# A minibinder for a bacterial pterin dehydratase, mutation by mutation

A phenylalanine projects from a helix of the target, a putative pterin-4-alpha-carbinolamine dehydratase from bacteria. One turn away in one direction lies a leucine, and in the other a glutamate, so a binder meets greasy and charged surface side by side.

Target sequence: MKFTIEEIKDRLKRLEGWAYDEQGDRIWREFKFKNFREAMAFVLKVAFESEKVDHHPDILIEYNRVKIYLRTHSLNGVTEKDFNLAEKIEGIFGAG

Starting binder: SFDMGLTKEEAKDAYRGLSRIIKRNEKQYGKDSPVVKSLKRVRDILADYFEEKYGEDIEEALQ

The two are predicted to dock like this:
């Protein structure tokens, strides 16, 4: 079930660094790395986790910067799946 | 050294996940956009790593 804007904003209070893009109806964060190799390793780990849970973000990688965008396309909005994956991505980032 | 700590099956899943992300980004930004090209570069690097480590073409291994 997709969240209202208010529910998204409330959940973002507990997910530091993530923002809501109202126009795209998606949550997103930019991650910065020392170099391309570190950014690439992160993207690969995110791709693996996404396939594991069958939920895939949009990923933009530019050298040492990675932007992750999350929404549930089948429900045309942001859902609990998006926040659950965002938390897993935070774990991947924090571990590395 | 380039070591993801991924098993063979995890590397195959990373490749599948990247491929799905690439297809979506192609629709949104176009095949020749820098965003799409960068993701394809990452996927190519994974494919080279996989062949070097396991002696197999990753796309054949996905079958």

Every structure and outcome here is predicted by computer, and no binding was measured.

That ring is the target's Phe48, flanked by Leu44 and Glu51. The binder's first helix runs past it toward the target's Asp54 and His56, in a loop, and the strand from Asp58 to Ile61. Its second helix covers the target's Phe36, Met40 and Leu44. Each round mutates the parent, meaning the best binder so far.

## Round 1: R20K/V35P

With R20K/V35P, predicted affinity rises, and both mutations are kept. In the binder's first helix, Arg20 forms salt bridges with the target's Glu51 and Asp54; lysine retains the Glu51 bridge and still lies against His56. In the second helix, Pro35 touches the target's Leu60, as valine does. The binder's Arg24 also loses its hydrogen bonds to the target backbone. These contacts do not explain the gain, and neither mutation can be credited alone.

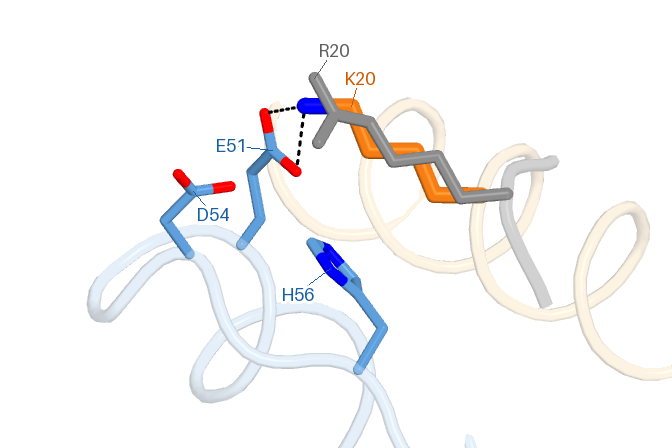
R20K beside Glu51, Asp54 and His56, with the old side chain gray, the new one orange and target residues blue. Each close-up shows one of several predicted models, with close polar atoms joined by dashes; only those that persist from model to model count as bonds in the text.

## Round 2: E10F

E10F scores far below the parent and is dropped. The binder's Glu10, in the first helix, rests against the target's Phe48. Pairing aromatic rings can be favorable, but this variant cannot be placed reliably on the target, so there are no new contacts to explain the loss.

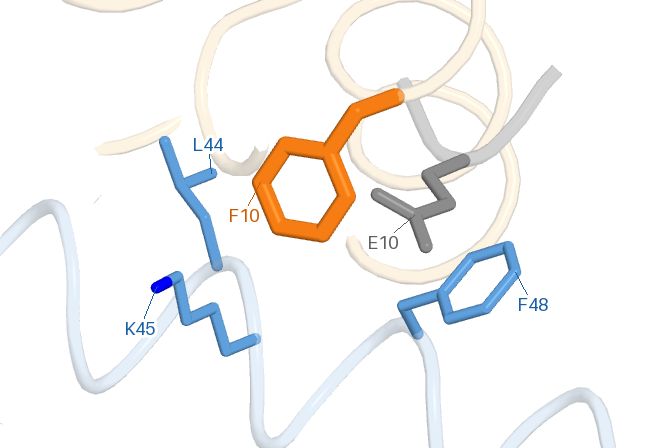
E10F with the target's Leu44, Lys45 and Phe48.

## Round 3: D13T

D13T comes out ahead in the prediction and joins the parent. Asp13, in the binder's first helix, touches the target's Phe48, whereas threonine touches both Phe48 and Glu51. In the starting design the aspartate sits close to that glutamate, so a likely reason is that a neutral side chain can settle here without repulsion between negative charges.

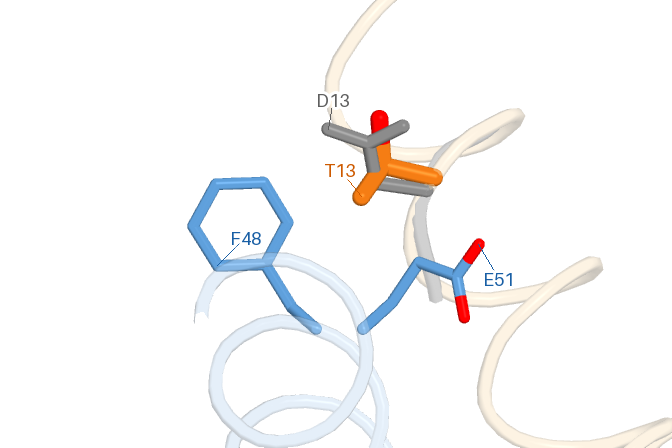
D13T with the target's Phe48 and Glu51.

## Round 4: E10Q/R16K/K20R

E10Q/R16K/K20R leaves predicted affinity about level, and the parent stays. Along the binder's first helix, Gln10 preserves the contact with the target's Phe48, and Lys16 the one with Glu51. Arginine at binder position 20 regains the salt bridge to the target's Asp54, yet the set as a whole gains nothing.

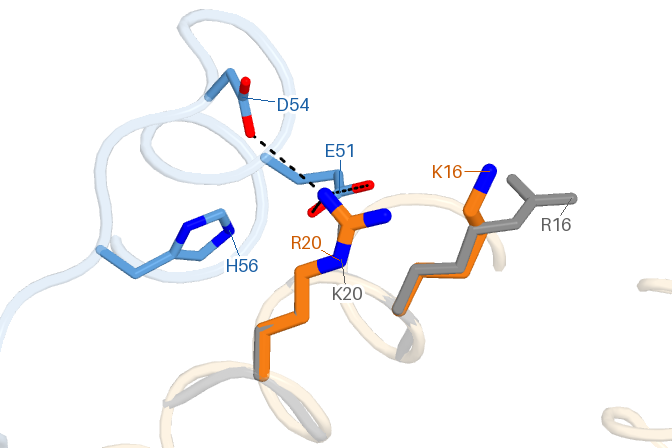
K20R and R16K near the target's Glu51, Asp54 and His56.

## Round 5: V42I

V42I scores about the same as the parent and is not adopted. From the binder's second helix, either side chain reaches the target's Phe36, Met40, Leu44 and Ile61. This hydrophobic patch seems to have room for the extra carbon, which finds no new partner.

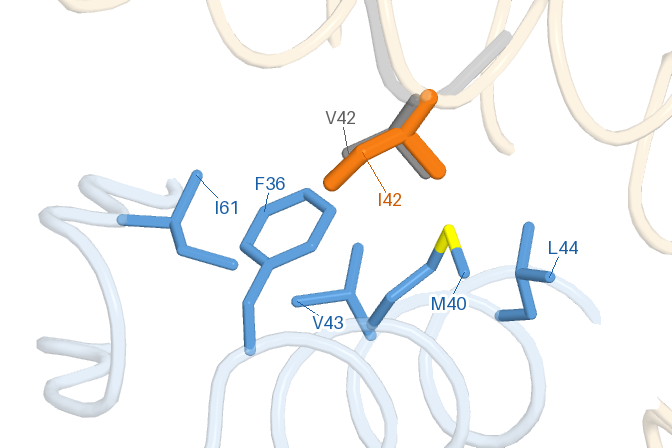
V42I among the target's Phe36, Met40, Val43, Leu44 and Ile61.

## Round 6: T13K/G17W/N25R

T13K/G17W/N25R is expected to reduce affinity sharply and is discarded. In the parent's first helix, Thr13 meets the target's Phe48 and Glu51, Gly17 grazes its Ala47, Glu51 and His56, and Asn25 hydrogen-bonds to its Ile59 backbone. The variant has no dependable bound arrangement. Tryptophan may be too large for the space over glycine, though the other mutations could contribute.

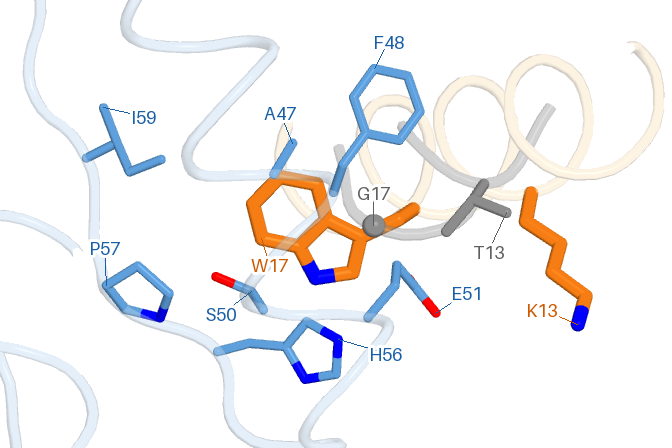
G17W and T13K with the target's Ala47, Phe48, Glu51 and His56.

## Round 7: G17Q

With G17Q alone, predicted affinity falls steeply, so glycine stays. Again the binder's position on the target is uncertain. The light contact of its Gly17 with the target's Ala47, Glu51 and His56 could look like a gap to fill. More probably, the lack of a side chain is what lets the helix lie so close.

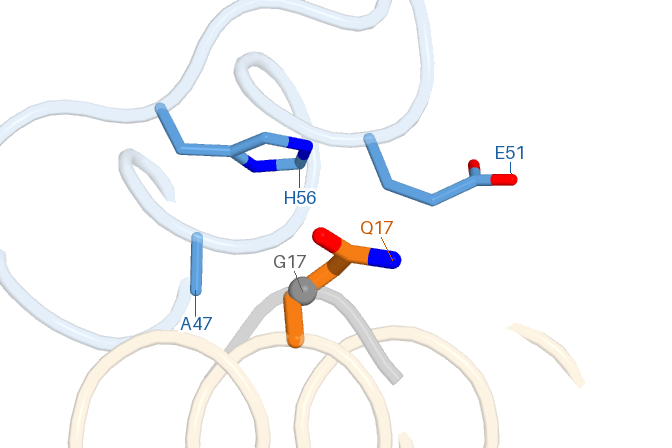
G17Q facing the target's Ala47, Glu51 and His56.

## Round 8: K20T

K20T is inferior by the score, and the parent keeps lysine. The binder's Thr20 still touches the target's His56 but loses both the packing and the salt bridge with Glu51. Contacts gained by the second helix do not make up the difference. Position 20 appears to need the reach and positive charge that lysine and arginine share.

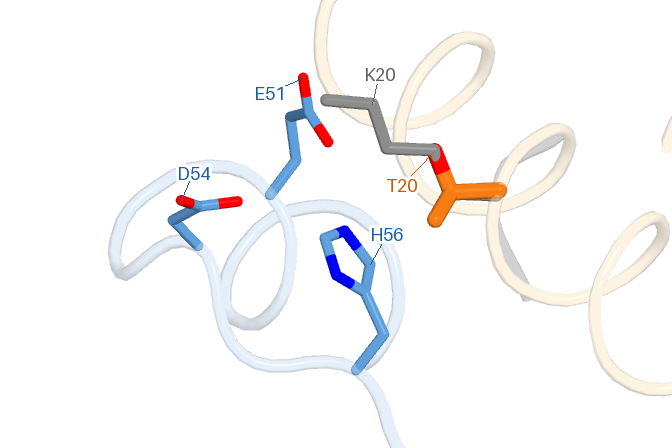
K20T near the target's Glu51, Asp54 and His56.

## Round 9: M4L/L6M/N25A

M4L/L6M/N25A scores above the parent and replaces it. In the binder's N-terminal loop, Met4 and Leu6 have no consistent target contact by this stage, while Leu4 and Met6 both settle on the target's Leu44. The binder's Ala25 gives up asparagine's hydrogen bond to the target's Ile59 backbone. Nearby, its Arg24 trades a salt bridge with the target's Asp58 for a hydrogen bond to the His56 backbone. Better burial of the target's Leu44 may outweigh the polar losses, but no mutation is tested separately.

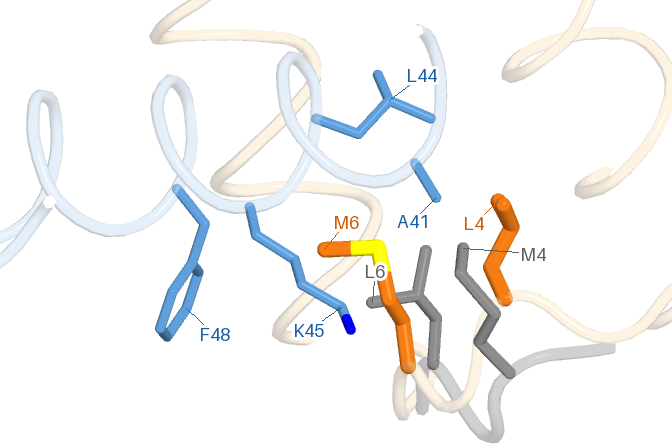
M4L and L6M with the target's Ala41, Leu44, Lys45 and Phe48.

## Round 10: R24K/Q28K

R24K/Q28K roughly ties with the parent in the prediction and is set aside. Late in the binder's first helix, Lys24 holds the hydrogen bond to the target's His56 backbone but loses arginine's contact with His73. The binder's Lys28 leans on the target's Asp58, which glutamine only brushes, but brings positive charge near the target's Arg26. Gains and costs may cancel.

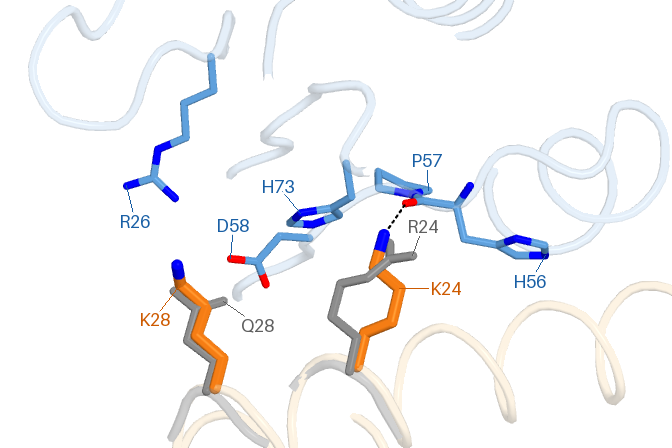
R24K and Q28K with the target's Arg26, His56, Asp58 and His73.

## Round 11: M6F

Predicted affinity hardly moves with M6F, so methionine remains. In the binder's loop, Met6 touches the target's Leu44, and phenylalanine extends to Lys45 and Phe48 as well. Meanwhile the binder's Leu4 picks up the target's Ala41, and its Ile45 parts from the target's Phe36. A wider footprint need not mean a better score.

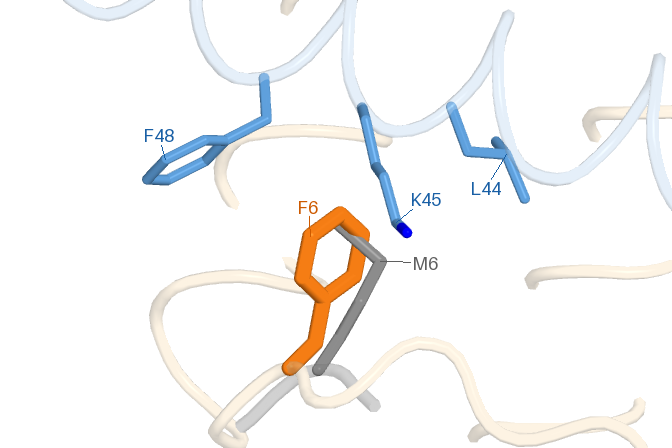
M6F beside the target's Leu44, Lys45 and Phe48.

## Round 12: T13D/A14M/K20R

T13D/A14M/K20R comes out far behind in the prediction and is rejected. Binder positions 13 and 20 both lose contact with the target's Glu51, with arginine bridging to Asp54 instead. The binder's Ala14 sits against the target's Phe48, and methionine there also reaches Leu44. Restoring aspartate probably hurts, given round 3, and the bulkier methionine may shift the helix, but their shares are unknown.

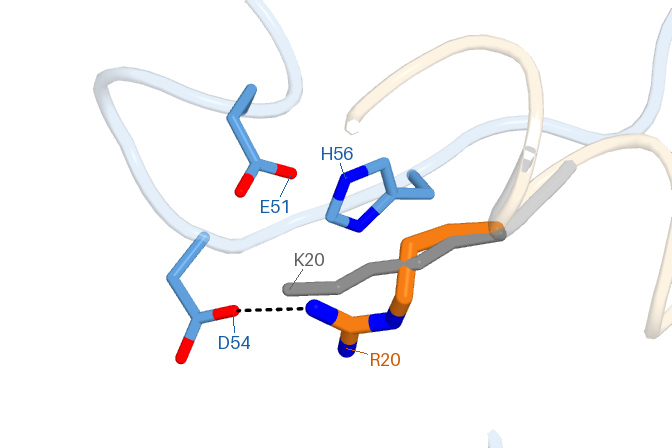
K20R with the target's Glu51, Asp54 and His56.

## Round 13: L4M/Y29H/L39K

L4M/Y29H/L39K is on a par with the parent by the score and is not carried forward. The binder's Met4 touches the target's Met40 as well as Leu44, while its His29 loses tyrosine's contact with the target's Leu60. In the second helix, Lys39 still lies on the target's Ile61 but swaps packing against Ile59 for a hydrogen bond to that residue's backbone. New polar contacts, including some from the binder's Arg24, may offset the lost packing.

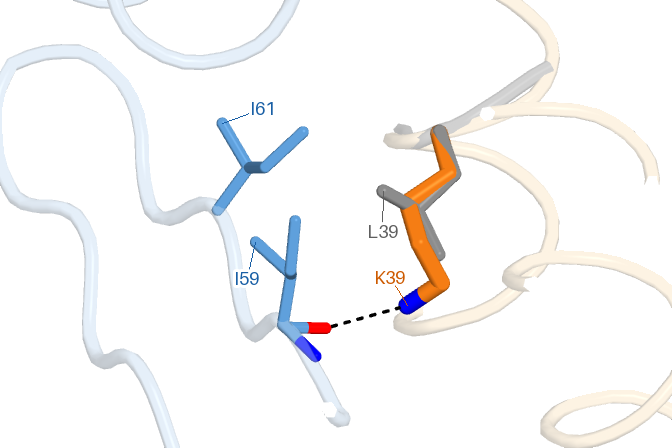
L39K beside the target's Ile59 and Ile61.

## Round 14: T13I

T13I is expected to leave affinity much as it is, and threonine is retained. Both branched side chains contact the target's Phe48 and Glu51. This suggests that the gain in round 3 owes more to removing the negative charge than to adding threonine's hydroxyl.

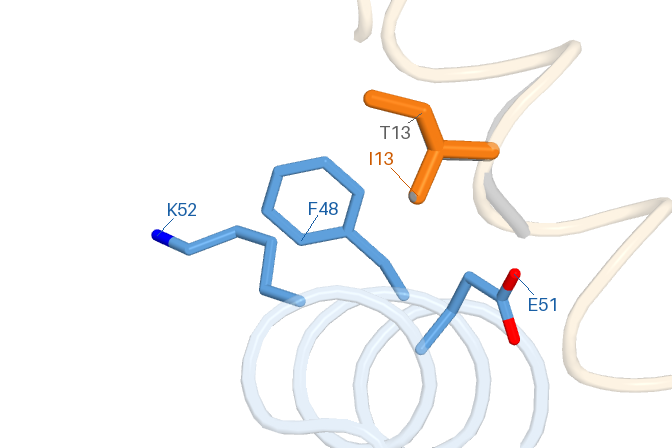
T13I with the target's Phe48, Glu51 and Lys52.

## Round 15: R16H/G17Y/L18I

R16H/G17Y/L18I is far inferior by the score, and the parent stands. The binder's Arg16 lies on the target's Glu51, and its Leu18 skims the target's Val43, Leu44 and Ala47; the variant yields no trustworthy complex to compare. Tyrosine in place of the binder's Gly17 is the likeliest cause, since glutamine there is enough for a similar drop.

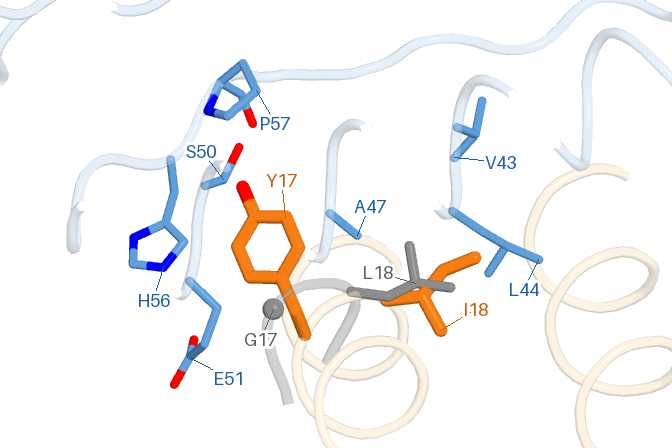
G17Y and L18I with the target's Val43, Leu44, Ala47, Glu51 and His56.

## Round 16: T13L/R16K/K20R

T13L/R16K/K20R comes out about even in the prediction and is not kept. The binder's Leu13 touches the target's Phe48 and Glu51, as threonine does. Its Lys16, Arg20 and Arg24 gain salt bridges to the target's Glu51, Asp54 and Asp58, respectively. Surface ion pairs often barely repay the cost of shedding water, which may be the case here.

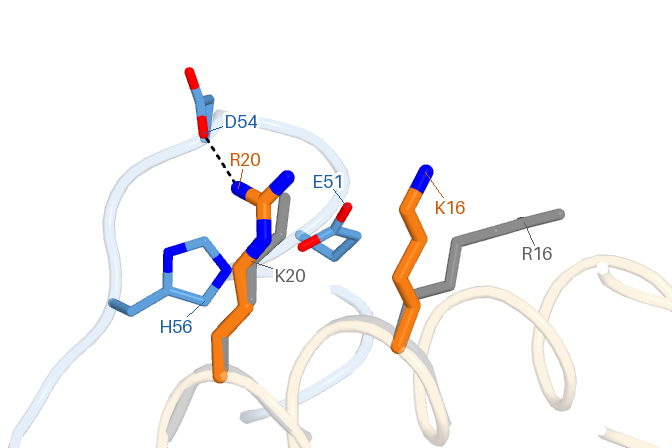
K20R and R16K beside the target's Glu51, Asp54 and His56.

## What this target wants from a binder

The best design comes from round 9. It carries M4L/L6M/D13T/R20K/N25A/V35P and scores far above the start, with a confidently predicted interface.

Final binder: SFDLGMTKEEAKTAYRGLSKIIKRAEKQYGKDSPPVKSLKRVRDILADYFEEKYGEDIEEALQ

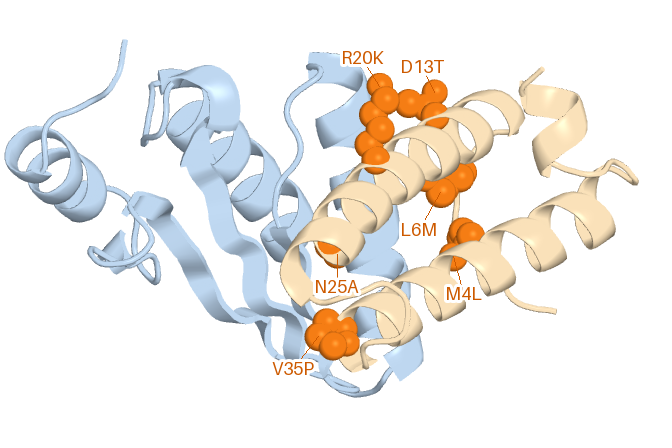
The final complex, with the target pale blue, the binder pale orange and side chains that differ from the start as orange spheres.

The predictions favor hydrophobic cover for the target's Phe36, Met40 and Leu44, supplied by the binder's Phe2, Leu4 and Met6 in the loop and Val42, Ile45 and Leu46 in the second helix. Phenylalanine at 6 and isoleucine at 42 are tolerated. The binder's Ile21, Tyr29, Pro35 and Leu39 line the target's strand.

Around the target's Phe48 and Glu51, the favored binder keeps Glu10 and Ala14 and has an uncharged residue at 13, glycine at 17 and a long, positive side chain at 20. At binder position 24, arginine or lysine can hydrogen-bond to the target's His56 backbone.

The predictions argue against phenylalanine at 10, aspartate at 13, threonine at 20 and any bulky replacement for the binder's Gly17. Methionine at 14 is suspect, though seen only in combination. Once the binder has its salt bridge to the target's Glu51, variants that add further bridges show no predicted advantage.